# An antibody Fv against the putative endoribonuclease L-PSP

The target is the putative endoribonuclease L-PSP from Bacillota.

Target sequence: MSIQRIISDKLPKAVGPYSHASYVNGWLYASGQLPIDPVSGNMPATIGDQTHQVFANLKALLAEKGMTFDHVVKTTVFLNDISDFATVNGVYGQYFSQEHYPARSAFQVGKLPLNAGIEIELVAYKEEA

Starting Fv, numbered sequentially along each chain: VH: QVQLQESGPGLVKPSETLSLTCTVSGFSIKKYNVHWVRQAPGKGLEWLGVIYAEGDTSYNTPFTSRLTISVDTSKNQFSLKLSSVTAADTAVYYCARPPLFYDSHWGQGTLVTVSS VL: EIVLTQSPDFQSVTPKEKVTITCRASQSVMDLLHWYQQKPDQSPKLLIKHASELESGIPSRFSGSGSGTDFTLTINSLEAEDAATYYCQQIDSLPWTFGQGTKLEIK

Modelled complex:
């Protein structure tokens, strides 16, 4: 099997030399998602609303391969300011069941694109039929 | 076919409240952030504030005590109110969807003169 | 607040010459800087977004460059219709700010 590159019209347009995800043998490797509304191109004001928007974008990306958040193996959470972690963590927990929390790294970066407060990438797996 | 159009009185007396509306068409008022910018005659552009699609606002520091930006979704209108005006508030006022990620749209502007 | 300082404030220019306008930010704005053109009695018109991305419908004689704190708008072979005031704008952080403007006139 070859690597499938996924570009979704339900996500903000990829600006640069990347795909929204790579898919191979049931594994999906998502590009980091910024809190950009794919329709308006706007970013929400608060870190909580930004986190919800990132998850909306990740949900749309997972759906391209019939996946849900229960298929997520690993997340990486990039924060513009680590003091936002408690707020981000509160929203983050709403998207996963306690039985299926993925592995996670979370840390502060120097600066995110578009001066976003948060970016999340993930790896997901679903056994092929 | 995205359009924004400012309207309001051209003359406001000192110490009164300046009230403007921005009537929009061609996009959902609930999905877009809208900004207000002004330009005093012969001067540069000054950002006043933003109302986010989710209803939050943020105002430029000098205006936080005097400025209110709001939305009326039933009328497809944004509103700006600036209290306690002086001659320094004489300007052309714009509402806009400036670019963050996608395209830019500005209203035509409306001149407000503050004079006794 | 991020201060944007443009240079020059005013320039009288001859058609077909190359014109360069600079914008310096008081702190890094990465590439989150836009250029606008404003003609008398008109609203600002976007020329360049994200420092170097030419907006659709804008002539290719306009270009932008730079990142961080130092940015340049270039008009390669000025035309008479390019007589206007030019503004840079940063969108890195609130409050969004504009440069003071650069007025170009035709000799």
């Amino acid at each position: 099997m070859s690597i499938q590159r996924i570009i979704s019209d339900k996500l903000p347009k990829a600006v640069g030399p990347y795909s929204h995800a790579s898919y191979v043998n049931g594994w999906l490797y998502a590009s980091g998602q910024l809190p950009i509304d794919p329709v308006s191109g706007n970013m929400p004001a608060t870190i909580g609303d930004q986190t919800h928007q990132v998850f909306a974008n990740l949900k749309a990306l997972l759906a391209e391969k019939g996946m849900t958040f229960d298929h997520v193996v690993k997340t990486t959470v990039f924060l513009n300011d680590i003091s936002d972690f408690a707020t981000v963590n509160g929203v983050y927990g709403q998207y996963f069941s306690q039985e299926h929390y993925p592995a996670r790294s979370a840390f502060q970066v120097g600066k995110l694109p578009l001066n976003a407060g948060i970016e999340i990438e993930l790896v997901a797996y679903k056994e092929e039929a | 076919q995205v359009q924004l159009q400012e309207s309001g009185p051209g003359l406001v007396k000192p110490s009164e409240t300046l009230s403007l509306t921005c009537t929009v068409s061609g996009f959902s008022i609930k999905k877009y952030n809208v900004h207000w910018v002004r330009q005093a005659p012969g001067k540069g552009l000054e950002w006043l504030g933003v109302i986010y699609a989710e209803g939050d606002t943020s105002y430029n520091t000098p205006f936080t005590s005097r400025l209110t930006i709001s939305v009326d979704t039933s009328k497809n209108q944004f509103s700006l109110k600036l209290s306690s005006v002086t001659a320094a508030d004489t300007a052309v006022y714009y509402c806009a969807r400036p670019p963050l990620f996608y395209d830019s749209h500005w209203g035509q502007g409306t001149l407000v003169t503050v004079s006794s | 607040e991020i201060v944007l300082t443009q240079s020059p404030d005013f320039q009288s220019v001859t058609p077909k010459e190359k014109v360069t306008i600079t914008c310096r930010a008081s702190q890094s704005v990465m590439d989150l800087l836009h250029w606008y053109q404003q003609k008398p009695d008109q609203s600002p018109k976007l020329l360049i977004k994200h420092a170097s991305e030419l907006e659709s419908g804008i002539p290719s004689r306009f270009s932008g460059s730079g990142s961080g704190t130092d940015f340049t708008l270039t008009i390669n072979s000025l035309e008479a219709e390019d007589a206007a005031t030019y503004y840079c704008q940063q969108i890195d952080s609130l409050p969004w700010t504009f440069g003071q403007g650069t007025k170009l006139e035709i000799k």

All structures and binding outcomes described here are computed predictions, not measurements.

## CDR-H3

The first design carries VH F101L and is predicted to bind better than the starting Fv. VH Phe101 lies against target Pro12, Val15, Ile36, Gly41 and Leu114, a largely nonpolar patch, while leucine keeps Val15 and Gly41. The smaller side chain may fit more easily, but the contacts alone do not explain the gain. The replacement is kept.

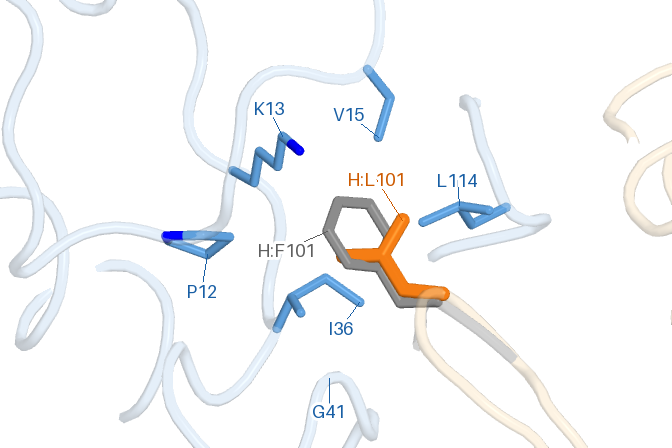
VH F101L, with the old side chain in gray, the new one in orange, and target Pro12, Lys13, Val15, Ile36, Gly41 and Leu114 in blue. The close-ups each come from a single predicted structure, whose polar contacts are dashed; some don't hold up in repeat predictions, and the text doesn't count them.

Adding VH P98L is predicted to stabilize the complex further. VH Pro98 has no consistent contact with the target, and leucine only grazes target Asn42. Nearby, however, VH Leu100 and Leu101 gain main-chain hydrogen bonds to target Gly41, while VH Lys31 and Asn33 lose hydrogen bonds. Removing the rigid proline plausibly lets CDR-H3 align its backbone with the target's. This becomes the best design so far.

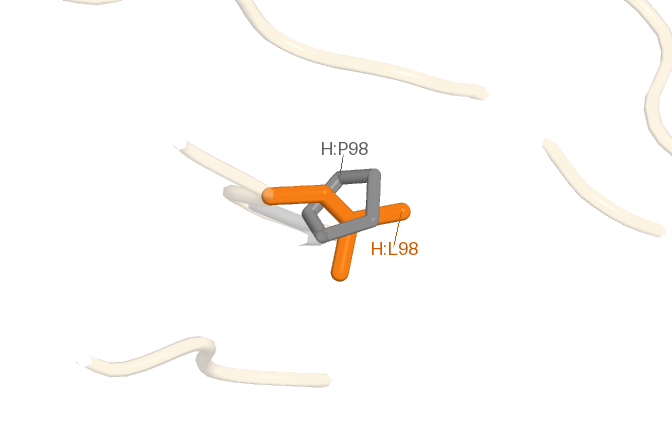
VH P98L, with no target residue near enough to be drawn.

## CDR-L1 and CDR-H2

VL L32F leaves predicted binding about the same. VL Leu32 rests on target Leu114, and the larger ring also reaches Pro113. Neighboring contacts are exchanged: VH Leu100 takes over from VH Leu101 at target Leu114, and VL Asp92 loses its backbone hydrogen bond to target Asn115. Gains and losses appear to cancel, and leucine stays.

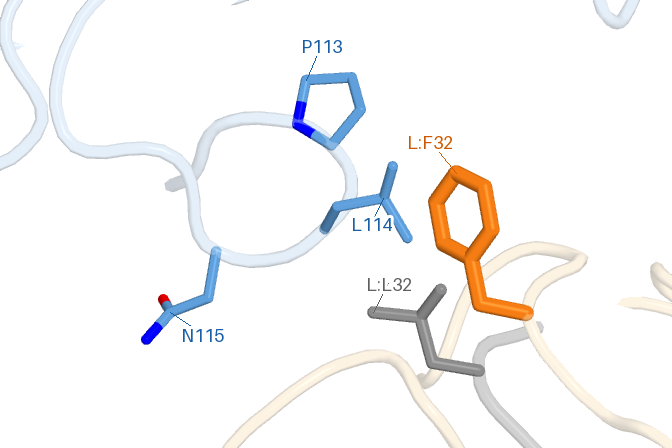
VL L32F beside target Pro113, Leu114 and Asn115.

With VH Y52M, the Fv is a far poorer predicted binder. VH Tyr52 covers target Pro44 and Ala45, whereas methionine retains only Ala45. Aromatic rings stack well on proline, and a flexible chain probably cannot replace that flat surface. Tyrosine is retained.

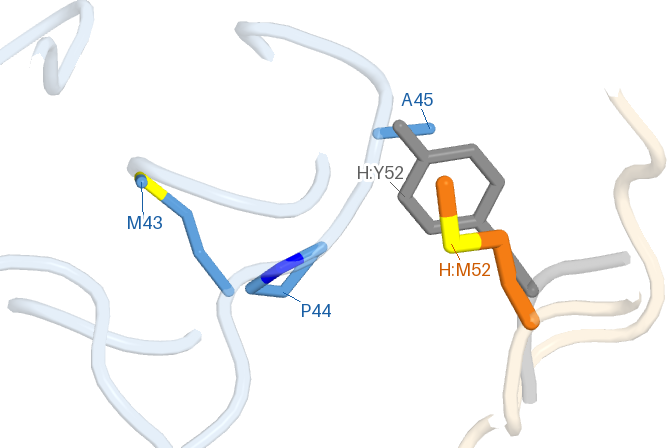
VH Y52M beside target Met43, Pro44 and Ala45.

## Around the target's Asp37–Asn42 loop

The design combining VH K31R/P99S with VL S28W outperforms the best design so far in silico. Where VH Lys31 only brushes target Ser40, arginine lies along Asp37 and Val39 and forms a salt bridge with Asp37. VH Ser99 turns proline's marginal contacts into hydrogen bonds to the backbone of target Ser40 and Gly41. VL Trp28 hydrogen-bonds through its backbone to target Lys111, which the serine scarcely reaches. Further hydrogen bonds join VH Leu98 to target Asn42 and VL Ser93 to target Asn115. This comparison cannot divide the credit, and all three replacements are carried forward.

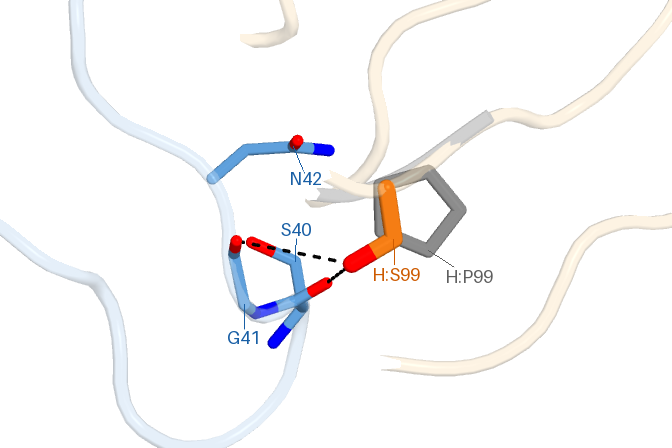
VH P99S beside target Ser40, Gly41 and Asn42.

VH R31Y, made on this new background, is predicted to bind worse. Tyrosine gives up the salt bridge and the contact with target Val39, keeping only a light touch on Asp37 and Ser40. A neutral ring seems a poor substitute for a positive charge facing a carboxylate, and arginine remains.

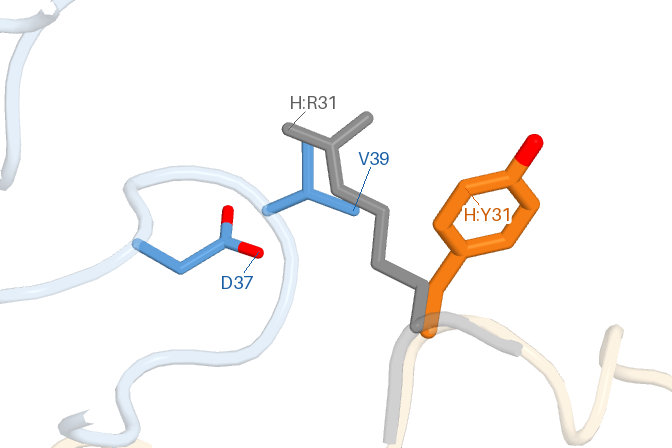
VH R31Y beside target Asp37 and Val39.

## Around target Pro44 and Leu114

The VH E54V design underperforms in silico. VH Glu54 sits against target Pro44 and hydrogen-bonds to the backbone of Ala45, although it is close to the negative Asp49. Valine removes that pairing of like charges but loses both contacts, which apparently matter more than any repulsion. Glutamate is kept.

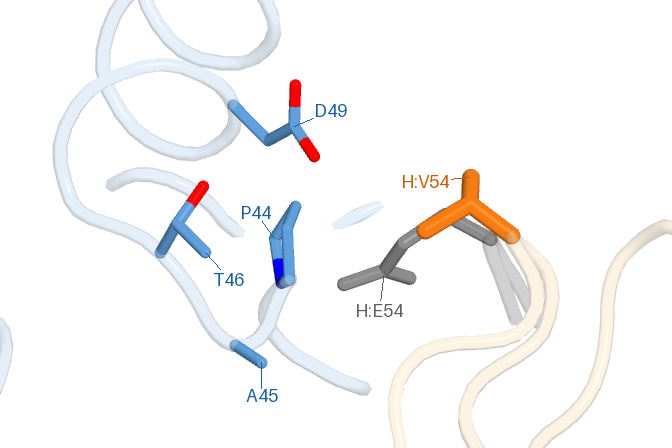
VH E54V beside target Pro44, Ala45, Thr46 and Asp49.

Together, VH N33A/L100I and VL L32Y are predicted to destabilize the complex. Alanine loses most of the contact between VH Asn33 and target Asn42. VH Ile100 preserves leucine's backbone hydrogen bonds but shifts its packing from target Met43 to Asn42 and Leu114, and VL Tyr32 reaches target Val15 as well as Leu114. Elsewhere, CDR-H3 gains contacts at target Pro12 and Lys13, while the losses include the hydrogen bond from VH Ser99 to target Gly41. The new contacts seem not to repay those lost, though no single replacement can be blamed. None is adopted.

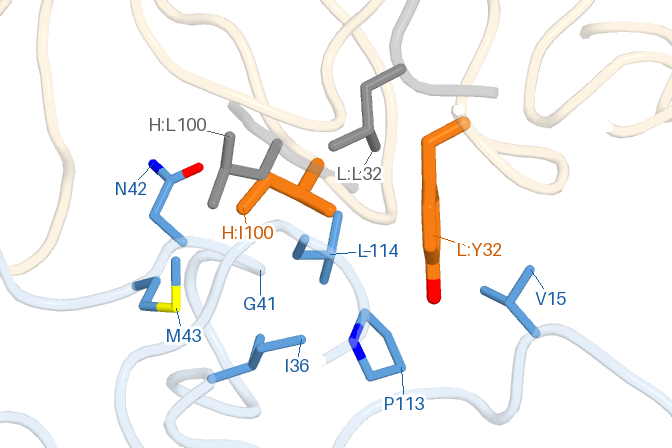
VH L100I and VL L32Y among target residues including Val15, Gly41, Asn42, Met43 and Leu114.

VH E54W is predicted to bind far worse and is set aside. The variant cannot be placed reliably on the target, so its contacts are unknown. Like valine, tryptophan lacks glutamate's carboxylate for hydrogen bonding to target Ala45, and its bulk may be an added burden.

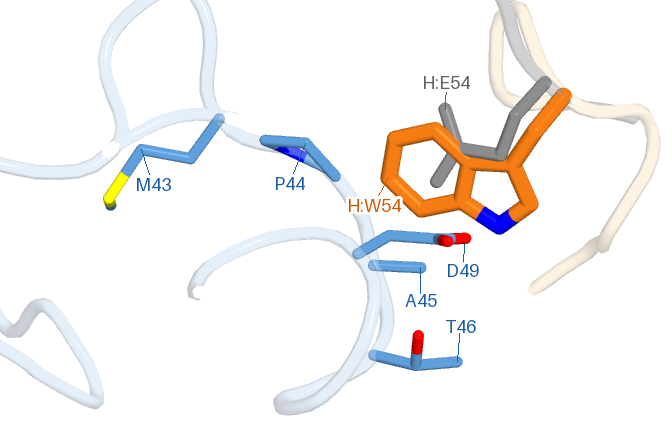
VH E54W laid onto the earlier design's pose, beside target Met43, Pro44, Ala45, Thr46 and Asp49.

## Around target Ser40 and Lys111

Combining VH Y32V with VL M30E/S93T gives a poorer predicted binder. Valine hardly reaches target Ser40, on which VH Tyr32 rests, and VL Thr93 loses serine's hydrogen bond to target Asn115. VL Glu30 lies against target Lys111 as methionine does, without forming a salt bridge. The bond from VH Ser99 to target Gly41 also disappears. Any of these changes could contribute, and the design is dropped.

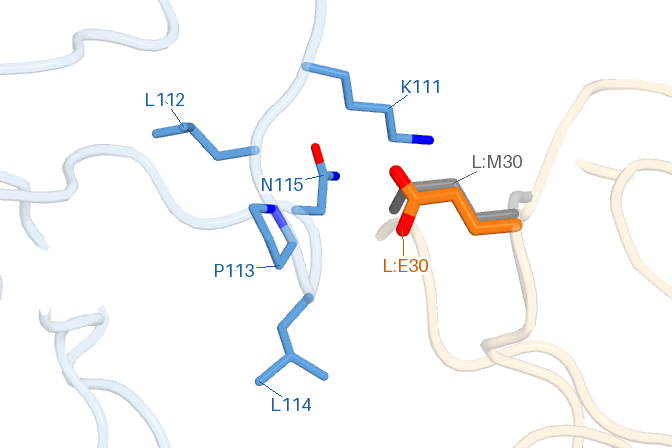
VL M30E beside the target segment from Lys111 to Asn115.

VH Y32F/Y52L/S99L underperforms by a wide margin in silico and is not carried forward. No dependable model of this complex emerges, so contacts cannot explain the result. Chemically, the replacements remove a hydroxyl from the ring at target Ser40, the entire ring over Pro44, and the small polar side chain facing Ser40 and Gly41.

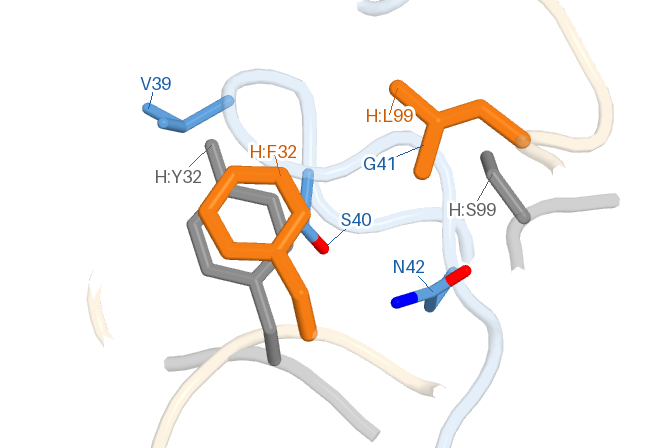
VH Y32F/S99L beside target Val39, Ser40, Gly41 and Asn42.

## CDR-H2 at target Ala45

Predicted binding is essentially unchanged by VH D56A. VH Asp56 contacts target Ala45 but lies near the like charge of Asp49. Alanine sheds the charge and most of the contact, effects that may offset each other or simply be small. The best design so far keeps aspartate.

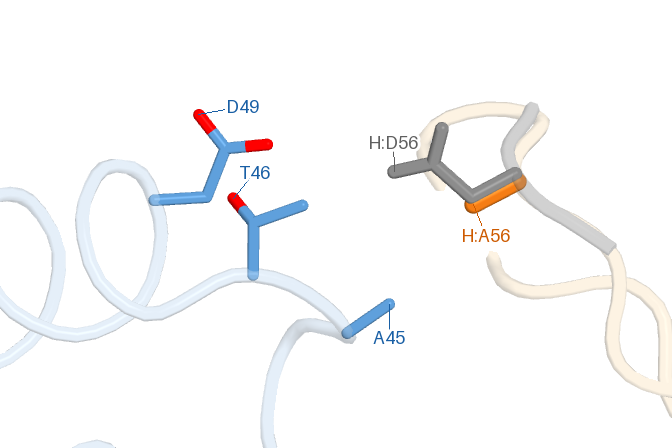
VH D56A beside target Ala45, Thr46 and Asp49.

On its own, VH Y52L is predicted to destabilize the complex severely. Like methionine, leucine holds target Ala45 but loses Pro44. Contacts from VH Asp56 to target Ala45 and from VH Leu101 to target Leu114 also lapse. Hydrophobicity alone seems insufficient here, and this replacement could account for much of the outcome of VH Y32F/Y52L/S99L. Tyrosine stays.

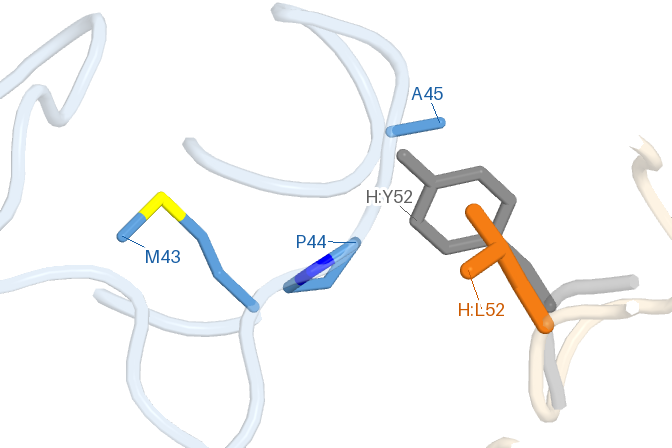
VH Y52L beside target Met43, Pro44 and Ala45.

## Charged and polar contacts

The VH R31D design is predicted to bind worse and is discarded. Aspartate makes only glancing contact with target Asp37 and Ser40, losing arginine's salt bridge and its reach to Val39. Since neutral tyrosine also falls short, the loss of those interactions is a likelier common cause than repulsion.

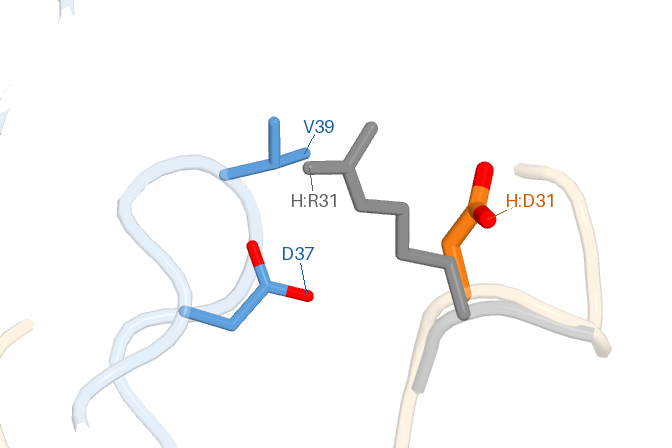
VH R31D beside target Asp37 and Val39.

VH D56A/S99T with VL D92S yields a much poorer predicted binder. VH Thr99 leans on target Asn42 instead of hydrogen-bonding to Ser40 and Gly41. VL Ser92 keeps the backbone bond to target Asn115 but forfeits aspartate's salt bridge with Lys111. VH Tyr102 also loses packing against target Pro38 and Val39, and VL Ser93 its bond to target Asn115. Because VH D56A alone changes little, suspicion falls on the other two replacements, whose effects cannot be separated. None of the three is kept.

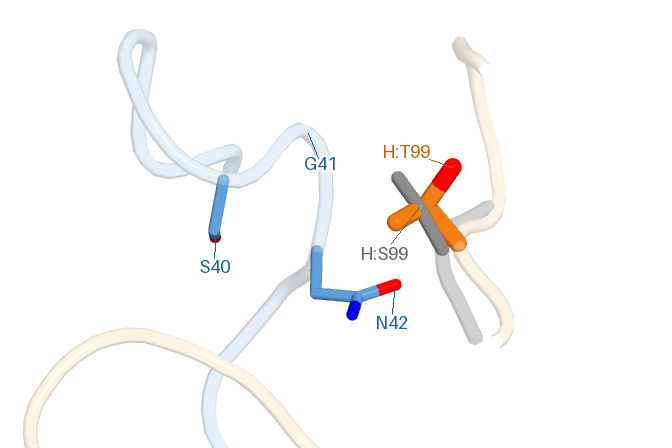
VH S99T beside target Ser40, Gly41 and Asn42.

## The whole interface

The best design overall carries VH K31R/P98L/P99S/F101L and VL S28W. It is predicted to bind far better than the starting Fv, and its interface is modelled with confidence.

Final Fv: VH: QVQLQESGPGLVKPSETLSLTCTVSGFSIKRYNVHWVRQAPGKGLEWLGVIYAEGDTSYNTPFTSRLTISVDTSKNQFSLKLSSVTAADTAVYYCARLSLLYDSHWGQGTLVTVSS VL: EIVLTQSPDFQSVTPKEKVTITCRASQWVMDLLHWYQQKPDQSPKLLIKHASELESGIPSRFSGSGSGTDFTLTINSLEAEDAATYYCQQIDSLPWTFGQGTKLEIK

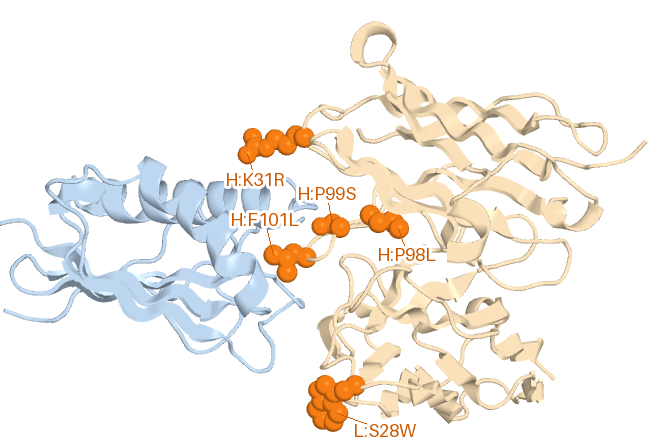
The final complex, with the target in pale blue, the Fv in pale orange, and side chains that differ from the start as orange spheres.

The predictions favor a binder that follows the target's Asp37–Ala45 loop closely. Single replacements give the clearest evidence: an aromatic VH Tyr52 over target Pro44, a hydrogen-bonding VH Glu54 at target Ala45, and a long, positive VH Arg31 opposite target Asp37. In CDR-H3, which pairs its backbone with target Gly41, they favor leucine over both VH Pro98 and VH Phe101.

Combined replacements give less certain support to a small, polar VH Ser99, to VH Tyr32 and Asn33 along the same target loop, and to an acidic VL Asp92 and polar VL Ser93 at target Lys111 and Asn115. VL position 32 tolerates phenylalanine and VH position 56 alanine, without gain. The predictions disfavor non-aromatic side chains at VH 52, hydrophobic ones at VH 54, and loss of the positive charge at VH 31.